The binder covered a patch of a DUF501 domain-containing protein from Actinomycetota where strands, helices and a loop met, mixing hydrophobic and charged side chains with exposed backbone. The structures and binding effects described here are plausible, but all were computed and none was measured.

Target sequence: MSAQDRDDAAKQLGRELRGEVYLASRCPHARVEVIATSPLLDEKTPFPTLFWLTCPLLKYEVAKLENSDFRVRLKERLVSDSGFAEALEQAENRYNGEREHWAREMGKSEAGVYFEGRRGIGGTVSGGMKCLHAHLAHFLAGEANPIGADVAAAIRDCQVERCDGNCERFIKGARKS

Starting binder, a 68-residue minibinder with three helices: MSEAELRREILREYRALVEANGLSRSELSRMIARTEVRLRDGARYSRRWRRYLRIRLWVLRILRRERR

The predicted pose of the binder on its target:
Amino acid sequence: MSAQDRDDAAKQLGRELRGEVYLASRCPHARVEVIATSPLLDEKTPFPTLFWLTCPLLKYEVAKLENSDFRVRLKERLVSDSGFAEALEQAENRYNGEREHWAREMGKSEAGVYFEGRRGIGGTVSGGMKCLHAHLAHFLAGEANPIGADVAAAIRDCQVERCDGNCERFIKGARKS
Amino acid sequence: MSEAELRREILREYRALVEANGLSRSELSRMIARTEVRLRDGARYSRRWRRYLRIRLWVLRILRRERR
Repeated sequence: MSAQDRDDAAKQLGRELRGEVYLASRCPHARVEVIATSPLLDEKTPFPTLFWLTCPLLKYEVAKLENSDFRVRLKERLVSDSGFAEALEQAENRYNGEREHWAREMGKSEAGVYFEGRRGIGGTVSGGMKCLHAHLAHFLAGEANPIGADVAAAIRDCQVERCDGNCERFIKGARKS
Repeated sequence: MSEAELRREILREYRALVEANGLSRSELSRMIARTEVRLRDGARYSRRWRRYLRIRLWVLRILRRERR
């Protein structure tokens, strides 16, 4: 990713980025939306989150979903819809597989040990839905994540309808709608 | 796993996603563009992982052609 994209992502997140990061998605205004982050910040420090949602408007809208009954409905669907539950398990397997492959390319032959207990998407406990931001980021990176697809559908068009491409308007003190 | 087996597996997975979530042709185009971004910017991916991403592109293009 370009130095400008890296700088923009750091501003969107309000923190400096450590380790290697790559562009994973651009929003409809061609701004950084998702980054892929290396599974190791350095030789000894694992980083279990593979995809970060950087768009501040999406982060705000997802936080609203997390404070609603959206998660309860997803939990009910995981129990009642075995196809949906299996799709989530497959998404977790691919998330972990990509993270392990990247760690191996960085020289860690037993990468799975680094992420034991962190096999959930976003580096959470497996089968968890706590981090809808991570599921959305996974889906927006082009992965087959059924929770991410549901989140994307729930907040569809917000970037087109409420954003002109100036991410700073939504960083820190984002406006309520 | 052979390349043919991998292609079938990825096709099955993404077809199921398209059908389960009703993904449109434009949504598939966005997924293709995102996968292309990862291939261009993903310098540290192994040859095996980059091959997987190329197969995903092939799969997504098939699924997009099947949509109106």

Each round mutated the reference, meaning the best binder up to that point, and was compared with it.

## Round 1: D41→L

D41→L, in the binder's second helix, was predicted to impair binding. The aspartate had hydrogen-bonded to the backbone of target M1 and L23 and packed against M1 and Y22. Leucine cannot form those bonds, which may be why the variant could not be placed reliably.

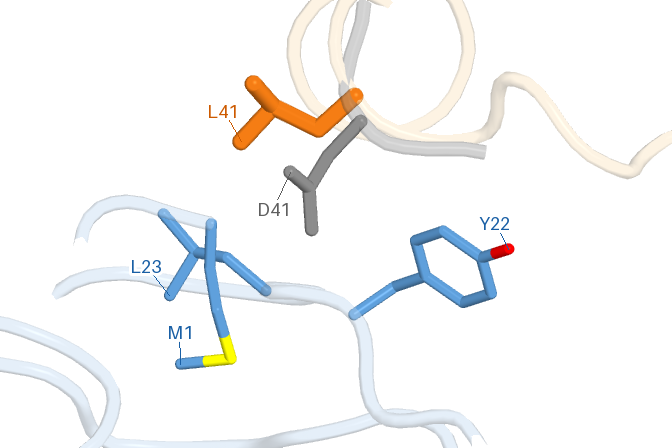
D41→L beside target M1, Y22 and L23, with the old side chain gray, the new one orange and target residues blue. The close-ups each come from a single predicted structure, whose polar contacts are dashed; a bond that most other predictions lack is treated as absent in the text.

## Round 2: R38→V and D41→R

This pair of second-helix mutations was inferior by the score. R38 had formed salt bridges with target E98 and E143, bonded to the A141 backbone and packed against A24, F51 and A141. Valine lacks that reach and charge, while arginine reversed the charge at 41. No trustworthy pose emerged, and either change could have been responsible.

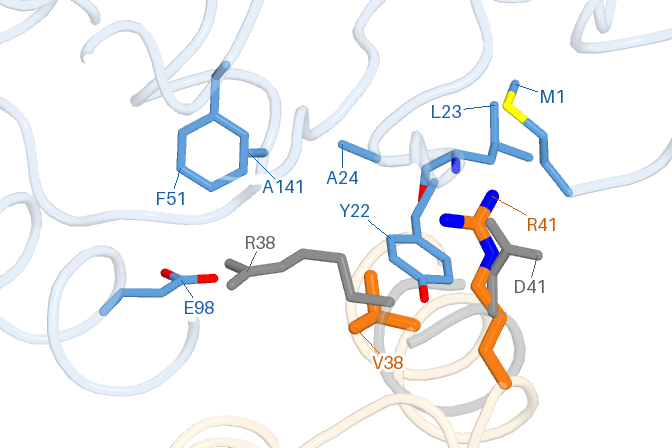
R38→V and D41→R laid onto the earlier pose, with target M1, Y22, L23, A24, F51, E98 and A141.

## Round 3: A43→P

A43→P, in the loop between the second and third helices, was predicted to be advantageous. Alanine had only grazed target Y22, whereas proline packed against both Y22 and W102. Its ring probably suited these aromatics and may have stiffened the loop. Although binder R38 lost its packing on target A24, and R44 on Y22, this became the reference.

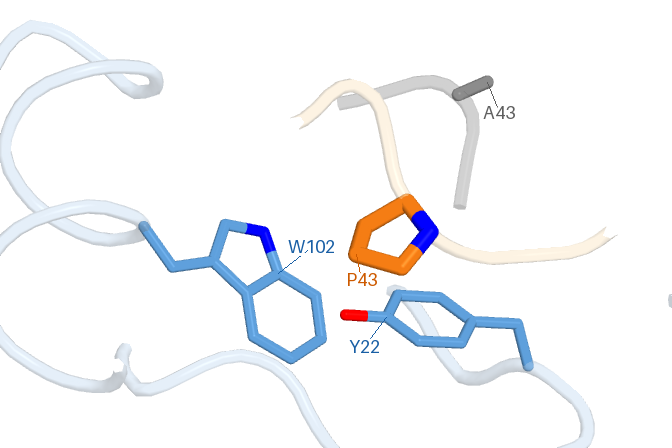
A43→P with target Y22 and W102.

## Round 4: Y14→L

In the first helix, Y14→L was predicted to be tolerated, with no clear gain. Tyrosine had bonded to the backbone of target G142 and A144 and packed on E143 and A144. Leucine kept only the A144 packing, but binder R38 and R56 now packed on E143, perhaps compensating. The reference retained Y14.

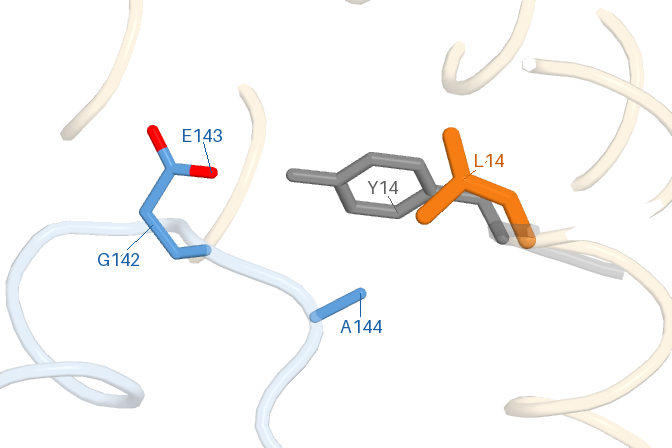
Y14→L with target G142, E143 and A144.

## Round 5: P43→I and R56→L

Combining P43→I in the loop with R56→L in the third helix was predicted to be severely damaging. It removed the proline against target Y22 and W102, along with an arginine that bonded to the G142 backbone and paired with E143. The variant's position was too uncertain to reveal new contacts or separate the two effects.

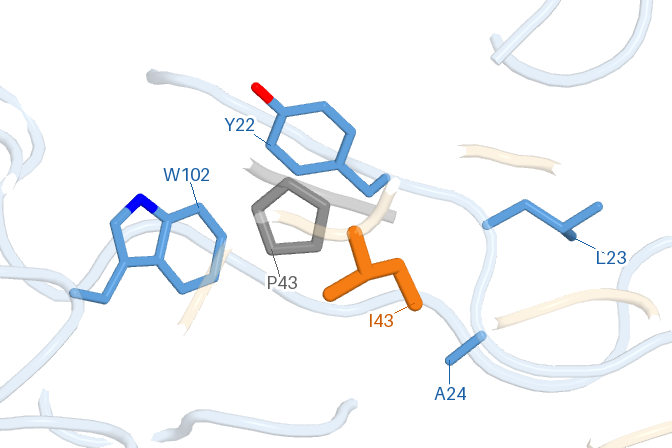
P43→I with target Y22, L23, A24 and W102.

## Round 6: R56→A

R56→A was predicted to be harmless, though no improvement, and was not kept. Alanine made no lasting target contact. Binder Y14 also lost its packing on target E143 and its bond to A144, while binder E13 gained packing on Q90. The arginine thus seemed dispensable, which suggested that round 5 suffered more from P43→I or from introducing leucine.

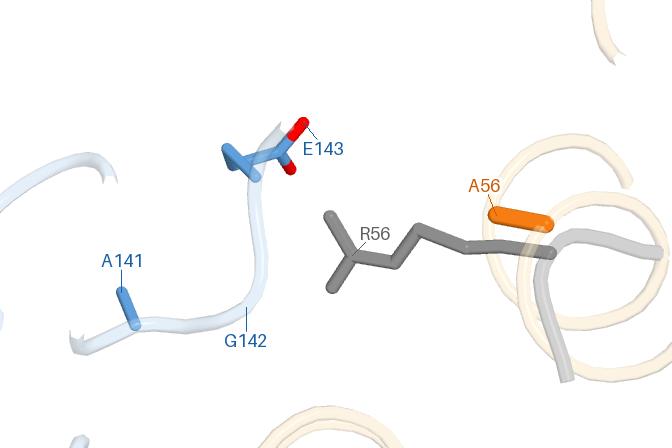
R56→A with target A141, G142 and E143.

## Round 7: N21→D

The first-helix mutation N21→D was predicted to be harmful. Asparagine had hydrogen-bonded to target D150 and the P146 backbone. Aspartate kept the packing on A149 and gained a salt bridge with R77, but lost both bonds and set a negative charge near D150. Those costs probably outweighed the new pairing.

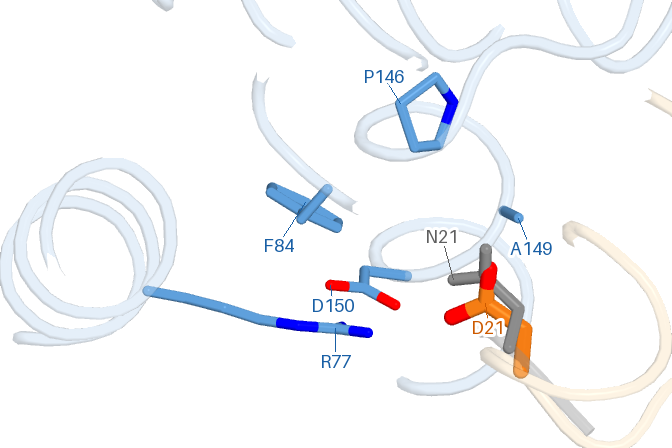
N21→D with target R77, F84, P146, A149 and D150.

## Round 8: E27→Y

E27→Y, in the second helix, proved inferior by the score. A salt bridge with target R156 gave way to packing on the same residue, and the binder shifted. The backbone of binder N21 gained a bond to R156, but binder R34 lost its bond to the target's L140 backbone. The neutral ring seemed a poor substitute for the charge.

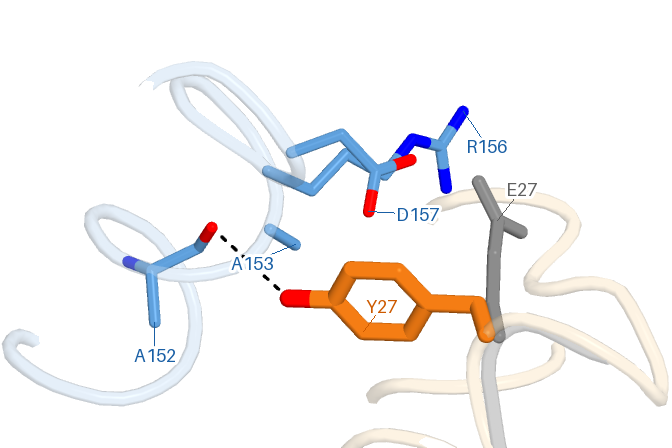
E27→Y with target A152, A153, R156 and D157, the old binder laid onto the new pose.

## Round 9: R48→E

Reversing a charge in the third helix with R48→E was predicted to improve binding. Arginine had held no consistent contact, whereas glutamate packed on target H101, and binder W49 gained packing on R94. A negative side chain plausibly suited the area around target H101 and R104. The reference now carried P43 and E48.

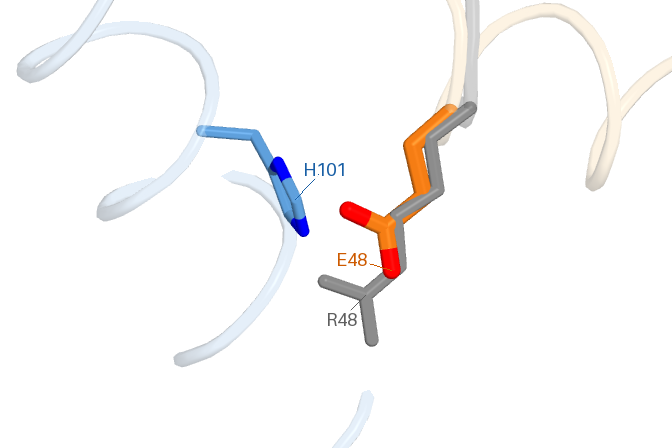
R48→E with target H101.

## Round 10: R56→Y

R56→Y was predicted to be neutral, and the reference stood. Tyrosine lost the salt bridge with target E143 but packed on it, and bonded to the backbone of both G142 and A144. Binder Y14 traded its A144 bond for contacts with target R94, binder E13 lost its R94 salt bridge, and binder M31 reached A144. The gains and losses apparently balanced.

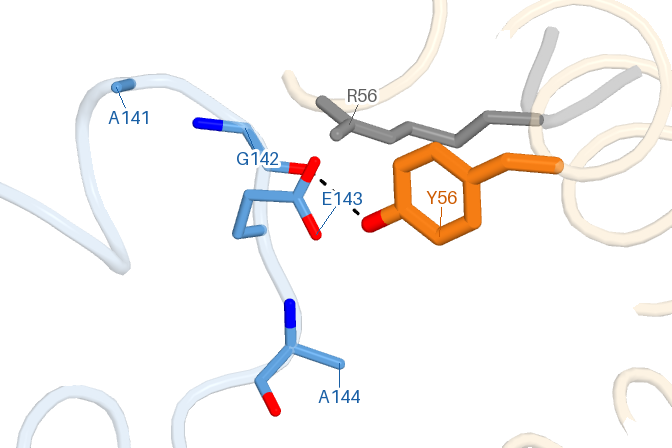
R56→Y with target A141, G142, E143 and A144.

## Round 11: R56→K

The conservative mutation R56→K was far superior by the score and entered the reference. Like arginine, lysine bonded to the target's G142 backbone and paired with E143. Binder Y14 gained a bond to E143, and binder R34 packed on A141. The smaller charged group may have let its neighbors settle, but the contacts hardly explained so large a gain.

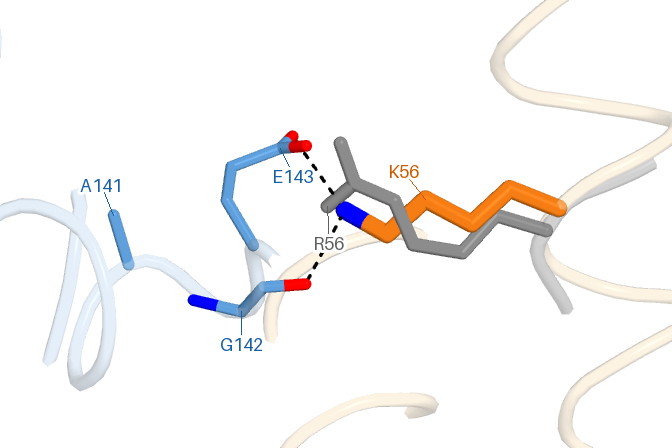
R56→K with target A141, G142 and E143.

## Round 12: E27→T and D41→E

Together, E27→T and D41→E in the second helix were predicted to impair binding. Threonine gave up the salt bridge with target R156 and packed on F139, while binder L17 gained packing on P146. Position 41, by now only brushing target Y22, did the same as glutamate. The lost bridge echoed round 8, but neither mutation was tested alone.

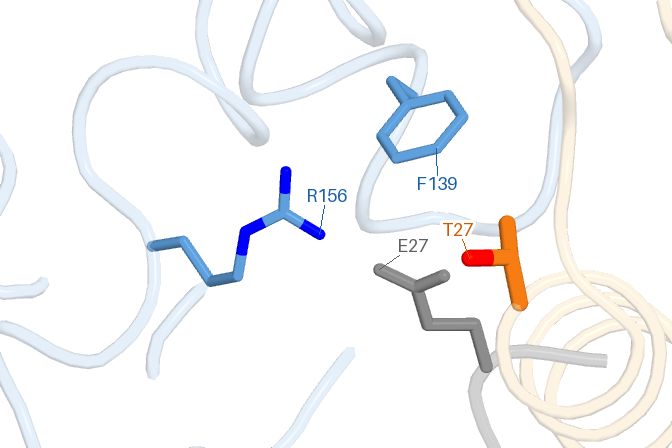
E27→T with target F139 and R156.

## Round 13: E48→H

E48→H was predicted to be highly damaging. Glutamate had lain just within reach of target H101 and R104, and histidine only skimmed H101. Such faint contacts could not account for the drop, though losing a negative charge near R104 would fit round 9.

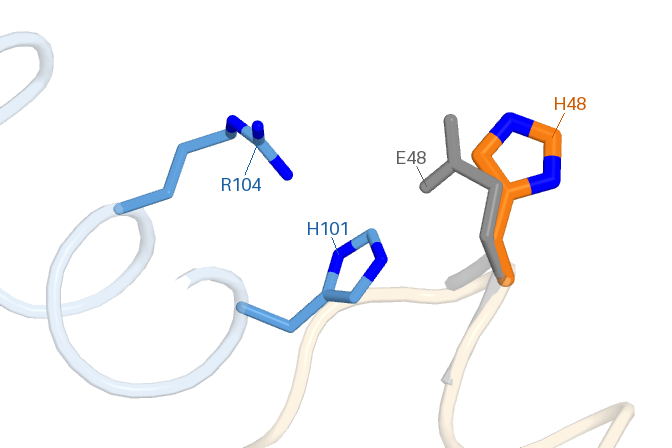
E48→H with target H101 and R104.

## Round 14: D41→N

For D41→N, the prediction was impaired binding. Both side chains made only glancing contact with target Y22, so the local contacts offered no explanation. Farther away, binder E27 lost its salt bridge with target R156, suggesting an indirect effect.

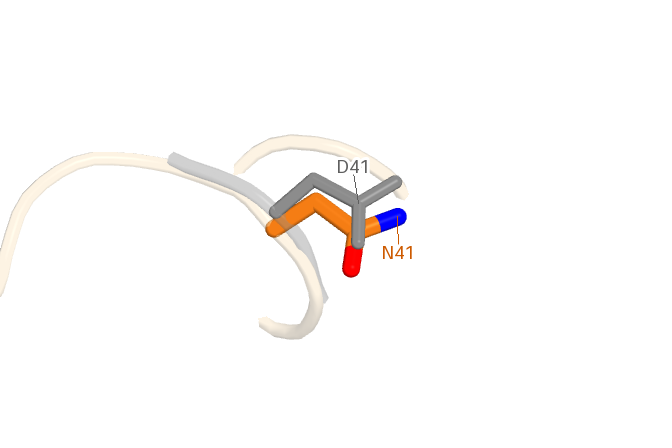
D41→N, with no target residue close enough to be drawn.

## Round 15: L23→M and E48→K

L23→M, in the binder's first loop, combined with E48→K was far inferior by the score. Methionine packed on target F139 as leucine had, while lysine found no stable partner. Binder S46 lost its hold on target H101, and binder N21 its bond to D150, despite new bonds from N21 to R156 and from binder Y52 to R94. Given rounds 9 and 13, the charge reversal was the likelier cause, though it was not isolated.

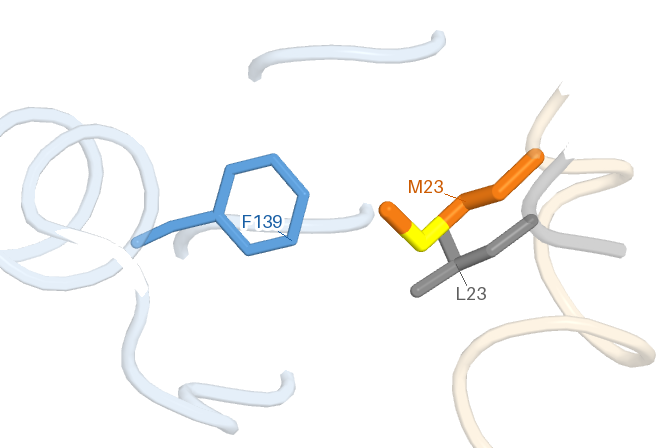
L23→M with target F139.

## Round 16: L17→F and R34→W

L17→F in the first helix and R34→W in the second were jointly predicted to be helpful, and both were kept. Phenylalanine extended leucine's packing on target F139 and A144 to N145, P146 and A149. Tryptophan lay along the target strand from L23 to R26, giving up arginine's bonds to S25, R26 and L140 and its salt bridge with E33. Binder R30 stepped in with S25, R26 and E33, while binder N21 lost A149 and D150. Broader packing with a replacement polar partner may explain the gain, but neither mutation could be credited alone.

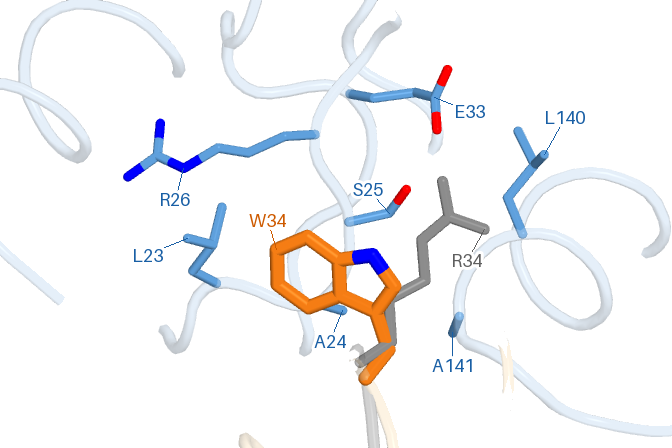
R34→W with target L23, A24, S25, R26, E33, L140 and A141.

## The resulting design

The best design carried L17→F, R34→W, A43→P, R48→E and R56→K. It was far superior to the start by the score, with a confidently predicted interface.

Final sequence: MSEAELRREILREYRAFVEANGLSRSELSRMIAWTEVRLRDGPRYSREWRRYLRIKLWVLRILRRERR

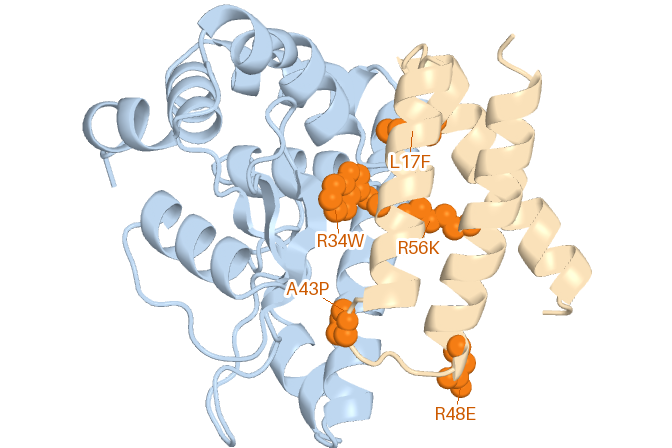
The final complex, with the target pale blue, the binder pale orange and side chains that differ from the start as orange spheres.

## What the target wanted

The predictions favored rings on the target's packing surfaces: binder P43 against Y22 and W102 and, as a pair, binder F17 near F139 and P146 with W34 along the strand. Binder Y45 and W49, never mutated, covered the target helix around E98, with S46 bonding to H101.

They also favored complementary charges. Binder R38 paired with target E98 and E143, K56 with E143, R30 with E33, and E13 with R94. Lysine was best at 56, although alanine and tyrosine matched arginine. Glutamate was best at 48 despite little direct contact, and position 14 accepted leucine as well as tyrosine.

The predictions argued against an acid at binder position 21, near target D150, and against histidine or a positive side chain at 48. Every variant replacing binder D41 or E27 also fared worse, sometimes alongside another mutation, so both were best left alone even though neither was a main contact in the final interface.